Editing a minibinder against a DUF4188 domain-containing protein

The starting design is a 65-residue helical minibinder that rests against helices and neighbouring strands of its target, a DUF4188 domain-containing protein. All structures and binding effects described here come from computation, not experiment.

Target sequence: MYEVEITNRETVVFVNSIRARSFKGFCWLWWHVPVIIRSVKRHYGAYECIPALVNPLQIVMVSYWLSYRELGEYYQSPFHWRLMDFVKRNPDALGMYFERYAPEKSGKYINGEFGLAKNFRRKL

Starting binder sequence: GVDALERAALRGRPPEDQAIIREFFRREGEDALNYFQQFEAVSRDPDDAIYNFYRFILKRHAAEQ

A model of the two together, with the target as the first chain:
Amino acid sequence: MYEVEITNRETVVFVNSIRARSFKGFCWLWWHVPVIIRSVKRHYGAYECIPALVNPLQIVMVSYWLSYRELGEYYQSPFHWRLMDFVKRNPDALGMYFERYAPEKSGKYINGEFGLAKNFRRKL
Amino acid sequence: GVDALERAALRGRPPEDQAIIREFFRREGEDALNYFQQFEAVSRDPDDAIYNFYRFILKRHAAEQ
């Protein structure tokens, strides 16, 4: 068991979720799930990405970012234009939430590098 | 409102960027608020939200050329 030293206090943990509310929303969501996951995992500012299936209608993703700068830059990408356009044309098709958190202190880690431990060094 | 958002997005930008921003607001009208709200969700503060929104407008315009 170990802890990490949070040396960058600008890091942000981003939790977002999309829930289908209609058949069109369901089709849109599942068509775009692979693109969503790949786009976050490939972004230089995202050091951890944990996608999860809540149920067949809802995906949640917890992503860890170096700062708000990188997260905001990611939101300027073409995928987010498509999401915004889809929501504009289909305002009831998706339920969504977005929450942002700053870590207060290190977690505890056992037999692996997870979350903050992907970016921050172990405490001595 | 939309008019306040447009003024904030235009502030301090070069004339060529301002032309692109004005065209975006002419095309989208009130829907510009819906786009901006998503940048508020991922930005540290209102100035960063405006900056991210401005960059989005430019990038979308470039992709549409």

On the binder's third helix, Y35 and Q38 lie against target M84, F39 meets target Y75 and Q76, and V42 sits among target F14, L71 and Y75. Where this helix runs into a loop, its backbone hydrogen-bonds to target R100. The fourth helix covers target G72, Q76 and W81. Salt bridges join binder E28 and D31 to target K88, and binder R60 to target D85.

Trial 1 makes the binder edit R44->E, replacing a loop arginine that leans on target Y68. The variant ranks far worse than the starting design. It has no reliably predicted position on the target, so contacts cannot explain the cost of reversing this charge.

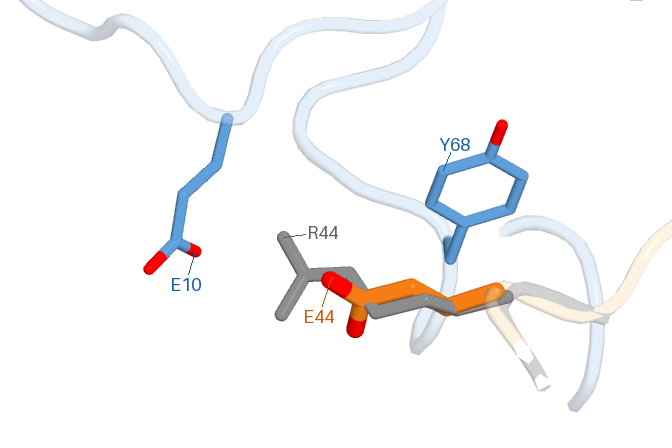
Binder R44->E near target E10 and Y68, with the old side chain gray, the new one orange and target residues blue. In every panel, a dashed line is a polar contact in that particular model; the text follows the consensus of the predictions, so the two can differ.

Trial 2 returns to the starting design for E40->R, at a residue whose backbone hydrogen-bonds to target R100. The modelled interaction gets weaker. The backbone bond survives, so the cause may be longer-range repulsion between the new arginine and target R100.

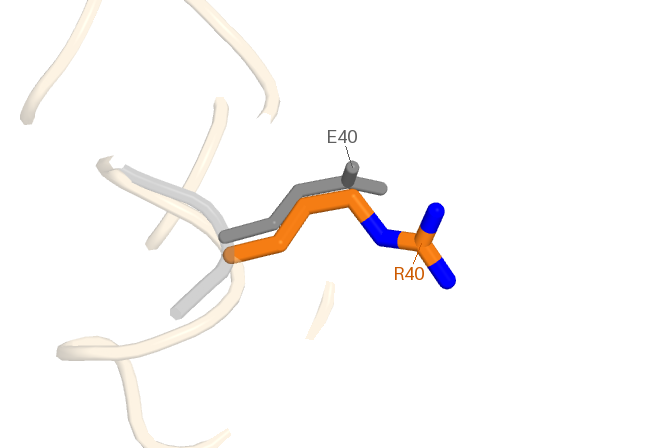
Binder E40->R, with no target residue close enough to be drawn.

In trial 3, S43->I replaces a loop serine that also bonds to target R100 through its backbone. The edit is predicted to destabilize the complex greatly, and no dependable binding arrangement emerges. A bulky side chain may be hard to fit while the loop keeps its shape.

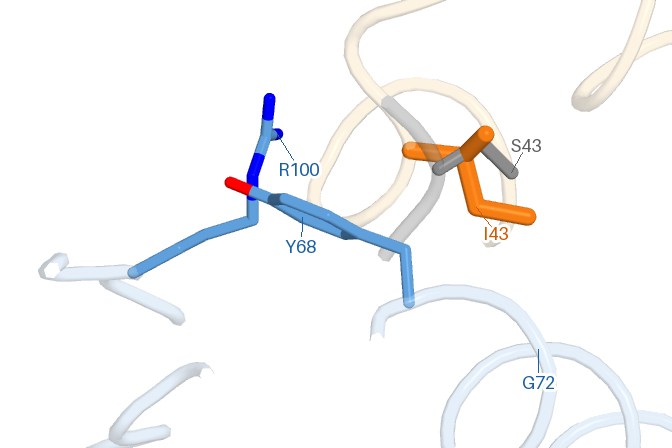
Binder S43->I laid onto the earlier design's pose, with target Y68, G72 and R100.

Trial 4 tests R60->D on the fourth helix, where the arginine lies against target W81 and pairs with target D85. This design ranks far worse, and its placement is uncertain. Aspartate would face D85 with a like charge and offer little surface to the tryptophan, probably spoiling both interactions.

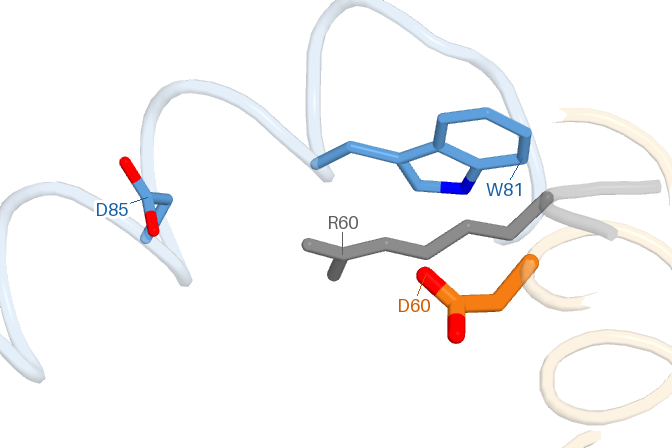
Binder R60->D beside target W81 and D85.

Trial 5 revisits the arginine next to target Y68 with R44->I. The modelled interaction becomes much weaker, with no trustworthy pose to inspect. A hydrophobic side chain is apparently not enough to replace this arginine in the starting design.

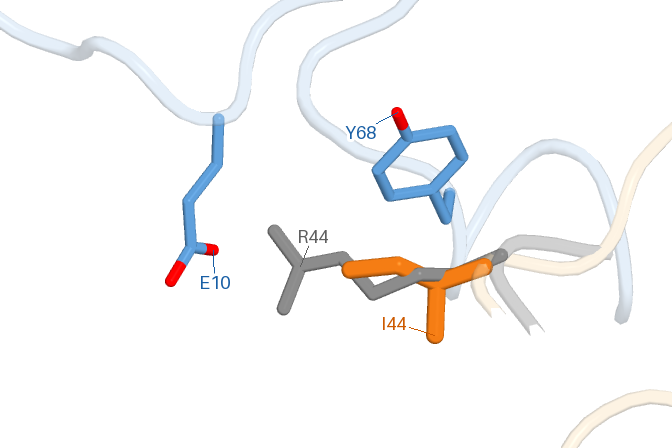
Binder R44->I near target E10 and Y68.

In trial 6, F39->V changes the ring that rests on target Y75 and Q76. The result ranks far worse, leaving the starting sequence as the best design so far. The variant cannot be placed with confidence, but valine is plausibly too short to fill the space between the two proteins.

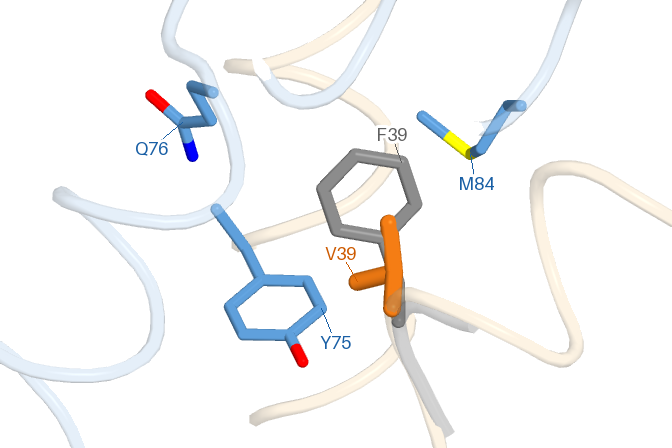
Binder F39->V with target Y75, Q76 and M84.

Trial 7 makes Q38->F, at a glutamine that touches target M84. The edit is predicted to stabilize the complex and is carried forward. The phenylalanine keeps M84 and reaches target Y75, L83, V87, M96 and F98, suggesting that it fills a hydrophobic pocket between helices and strands that the polar glutamine leaves largely unused. Elsewhere, binder Y35 gains contact with target K88, while binder E40 loses its backbone bond to target R100.

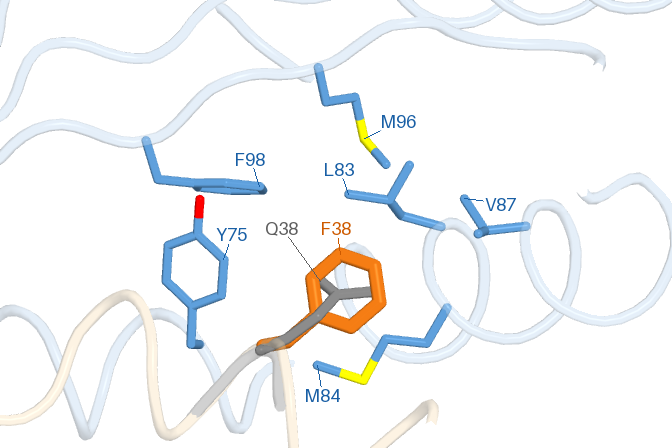
Binder Q38->F among target Y75, L83, M84, V87, M96 and F98.

Trial 8 applies R44->E to the design carrying F38, in which the arginine still leans on target Y68. This time it ranks better, and the best design so far now holds F38 and E44. The glutamate stays against Y68, binder F38 adds target H80, and binder E40 regains its bond to target R100. A negative charge may suit the neighbourhood of R100, although no salt bridge appears. The contrast with trial 1 shows that an edit's effect depends on its background; perhaps F38 anchors the binder well enough for the loop to benefit.

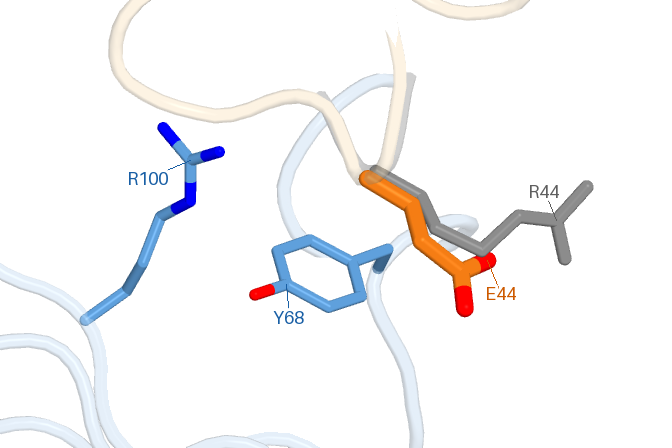
Binder R44->E with target Y68 and R100.

In trial 9, Y35->F removes the hydroxyl from a tyrosine that touches target M84 and K88 and hydrogen-bonds to target D85 and K88. The modelled interaction is weaker than in the best design so far. The ring keeps its packing, but the hydrogen bonds disappear, as does the contact of binder F38 with target H80. The hydroxyl seems to be a useful partner for these charged neighbours.

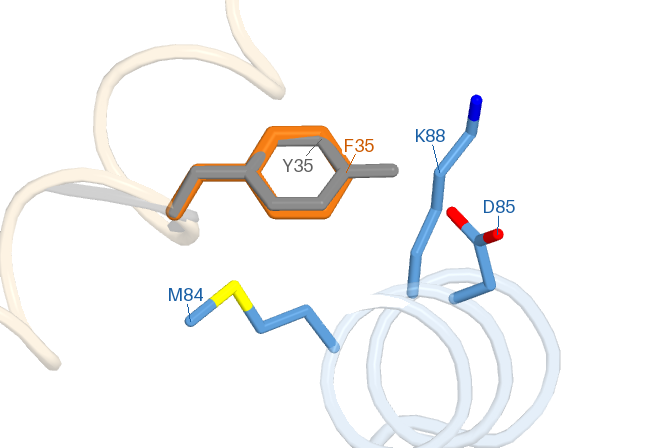
Binder Y35->F beside target M84, D85 and K88.

Trial 10 introduces D31->Q where the aspartate lies against target K88. The variant ranks far worse. Glutamine still touches the lysine, though binder F38 loses target H80. Removing a negative charge beside K88 is a likely cost, but these small contact changes do not explain so large a drop.

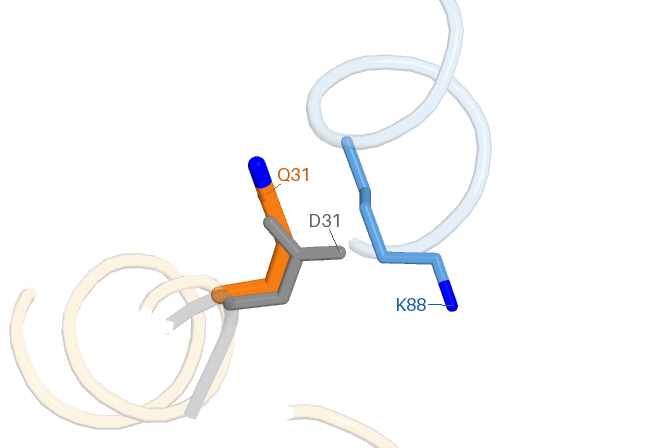
Binder D31->Q next to target K88.

Trial 11 tries S43->Y at the serine whose backbone bonds to target R100. A large destabilization is predicted. The tyrosine reaches target Y68 and G72 and hydrogen-bonds to the G72 backbone, while binder V42 and E44 form new links to target R100 and binder D48 bonds to Y68. However, the backbone bonds from binder positions 40, 41 and 43 to R100 are gone, and binder F39 leaves target Y75. Together with trial 3, this suggests that a large residue here disturbs the loop's fit in a way new contacts cannot repay.

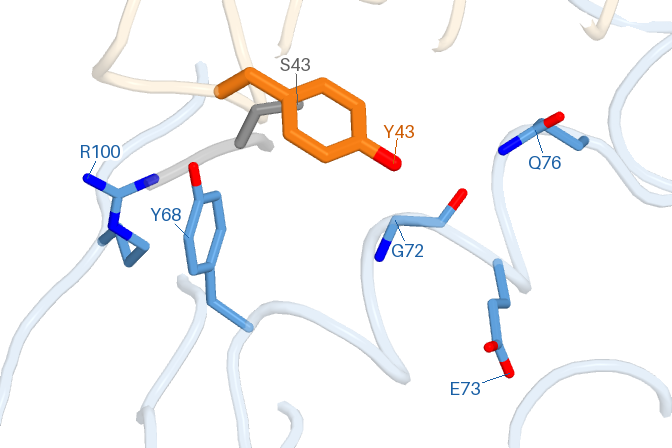
Binder S43->Y with target Y68, G72, E73, Q76 and R100.

In trial 12, V42->R replaces the valine nestled among target F14, L71 and Y75. The modelled interaction weakens sharply, and the binder's position becomes uncertain. This nonpolar recess probably has neither room for arginine nor a partner for its charge.

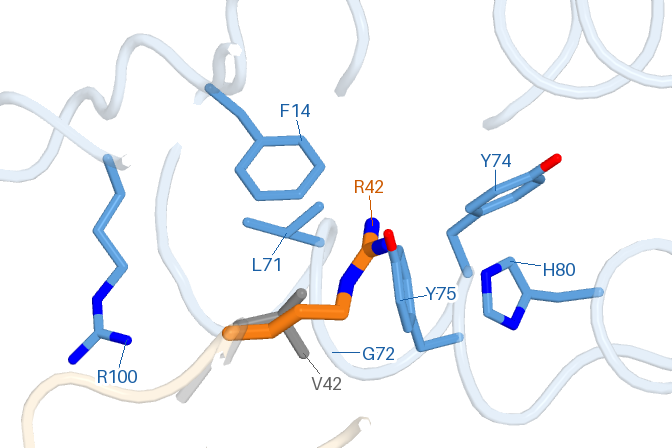
Binder V42->R laid onto the earlier design's pose, with target residues including F14, L71 and Y75.

Trial 13 makes F38->Y, adding a hydroxyl to the ring surrounded by target Y75, H80, L83, M84, V87, M96 and F98. It ranks worse than the best design so far. The tyrosine retains only M84, M96 and F98. Burying a hydroxyl without a hydrogen-bond partner is costly, which may keep the ring from settling as phenylalanine does.

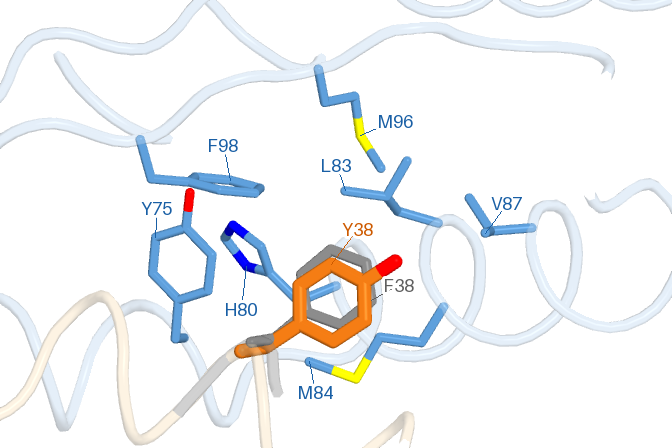
Binder F38->Y among target Y75, H80, L83, M84, V87, M96 and F98.

Trial 14 tests N52->L, at an asparagine that sits over target G72 and hydrogen-bonds to target Q76. The edit is predicted to destabilize the complex severely. Leucine still covers G72, but the bond to Q76 is now a backbone one. Binder F39 and R55 lose touch with Q76, and binder E40 loses its bond to target R100. The asparagine's amide may hold Q76 where neighbouring binder residues can pack around it.

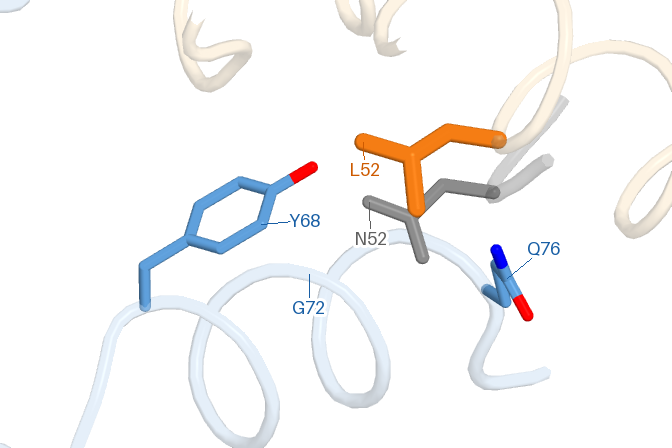
Binder N52->L near target Y68, G72 and Q76.

In trial 15, R60->M changes the arginine that spans target W81 and D85. The modelled interaction gets weaker. Methionine preserves the contact with W81 but cannot form the salt bridge; binder Y35 also loses its bond to D85, and binder F38 its contact with target H80. Read alongside trial 4, this suggests that the position needs positive charge as well as length.

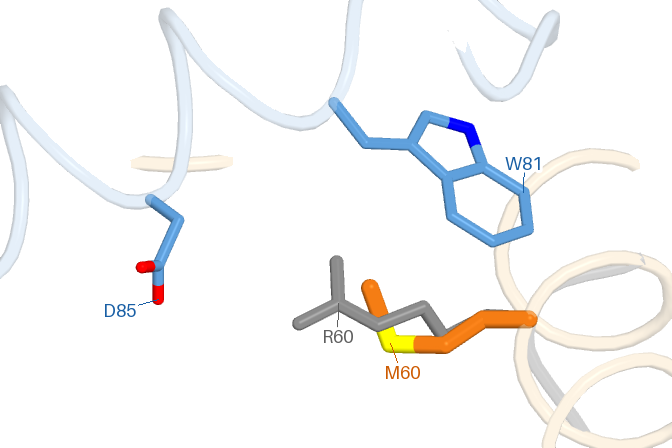
Binder R60->M beside target W81 and D85.

Trial 16 makes N34->V, at a third-helix asparagine with no consistent target contact. The variant ranks better, and the edit is kept. Valine meets target V87 and K88, probably extending the hydrophobic patch one helical turn from binder F38. That appears to outweigh the loss of the backbone bond between binder E40 and target R100.

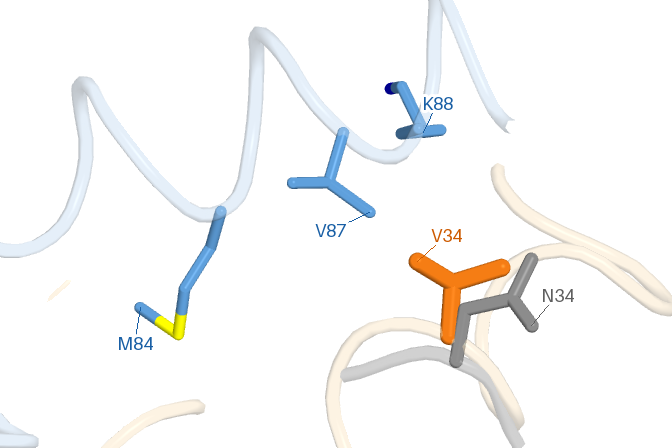
Binder N34->V with target M84, V87 and K88.

The best design overall combines N34->V, Q38->F and R44->E. It ranks far better than the starting design, and its interface is predicted with confidence.

Final binder sequence: GVDALERAALRGRPPEDQAIIREFFRREGEDALVYFQFFEAVSEDPDDAIYNFYRFILKRHAAEQ

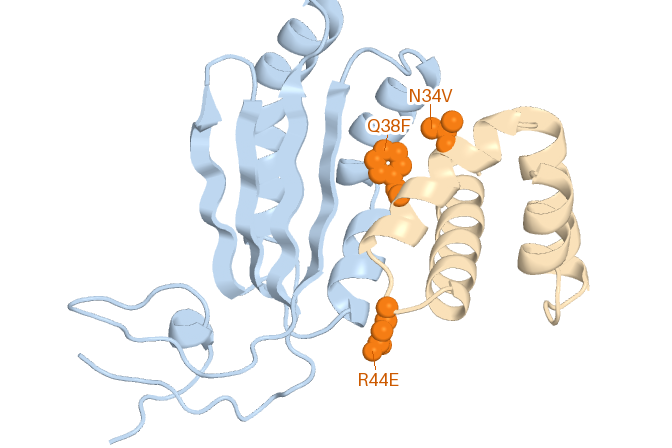
The whole final complex, with the target pale blue, the binder pale orange and the side chains that differ from the start as orange spheres.

Against this target, the predictions favor a binder helix with a well-fitted hydrophobic face. That means phenylalanine at 38 for the pocket lined by target Y75, L83, M84, V87, M96 and F98, a large ring at 39, and compact nonpolar residues such as valine at 34 and 42. Around that face they favor matched polar groups: binder D31 beside target K88, the hydroxyl of binder Y35 between target D85 and K88, binder N52 at target Q76, and binder R60 across target W81 and D85. In the binder's loop they favor a small serine at 43, and glutamate at 44 once F38 is present.

The changes they disfavor in the binder are a hydroxyl on the ring at 38, a small side chain at 39, arginine at 40 or 42, bulk at 43, and removal of the charges and hydrogen-bonding groups that meet target Q76, D85 and K88.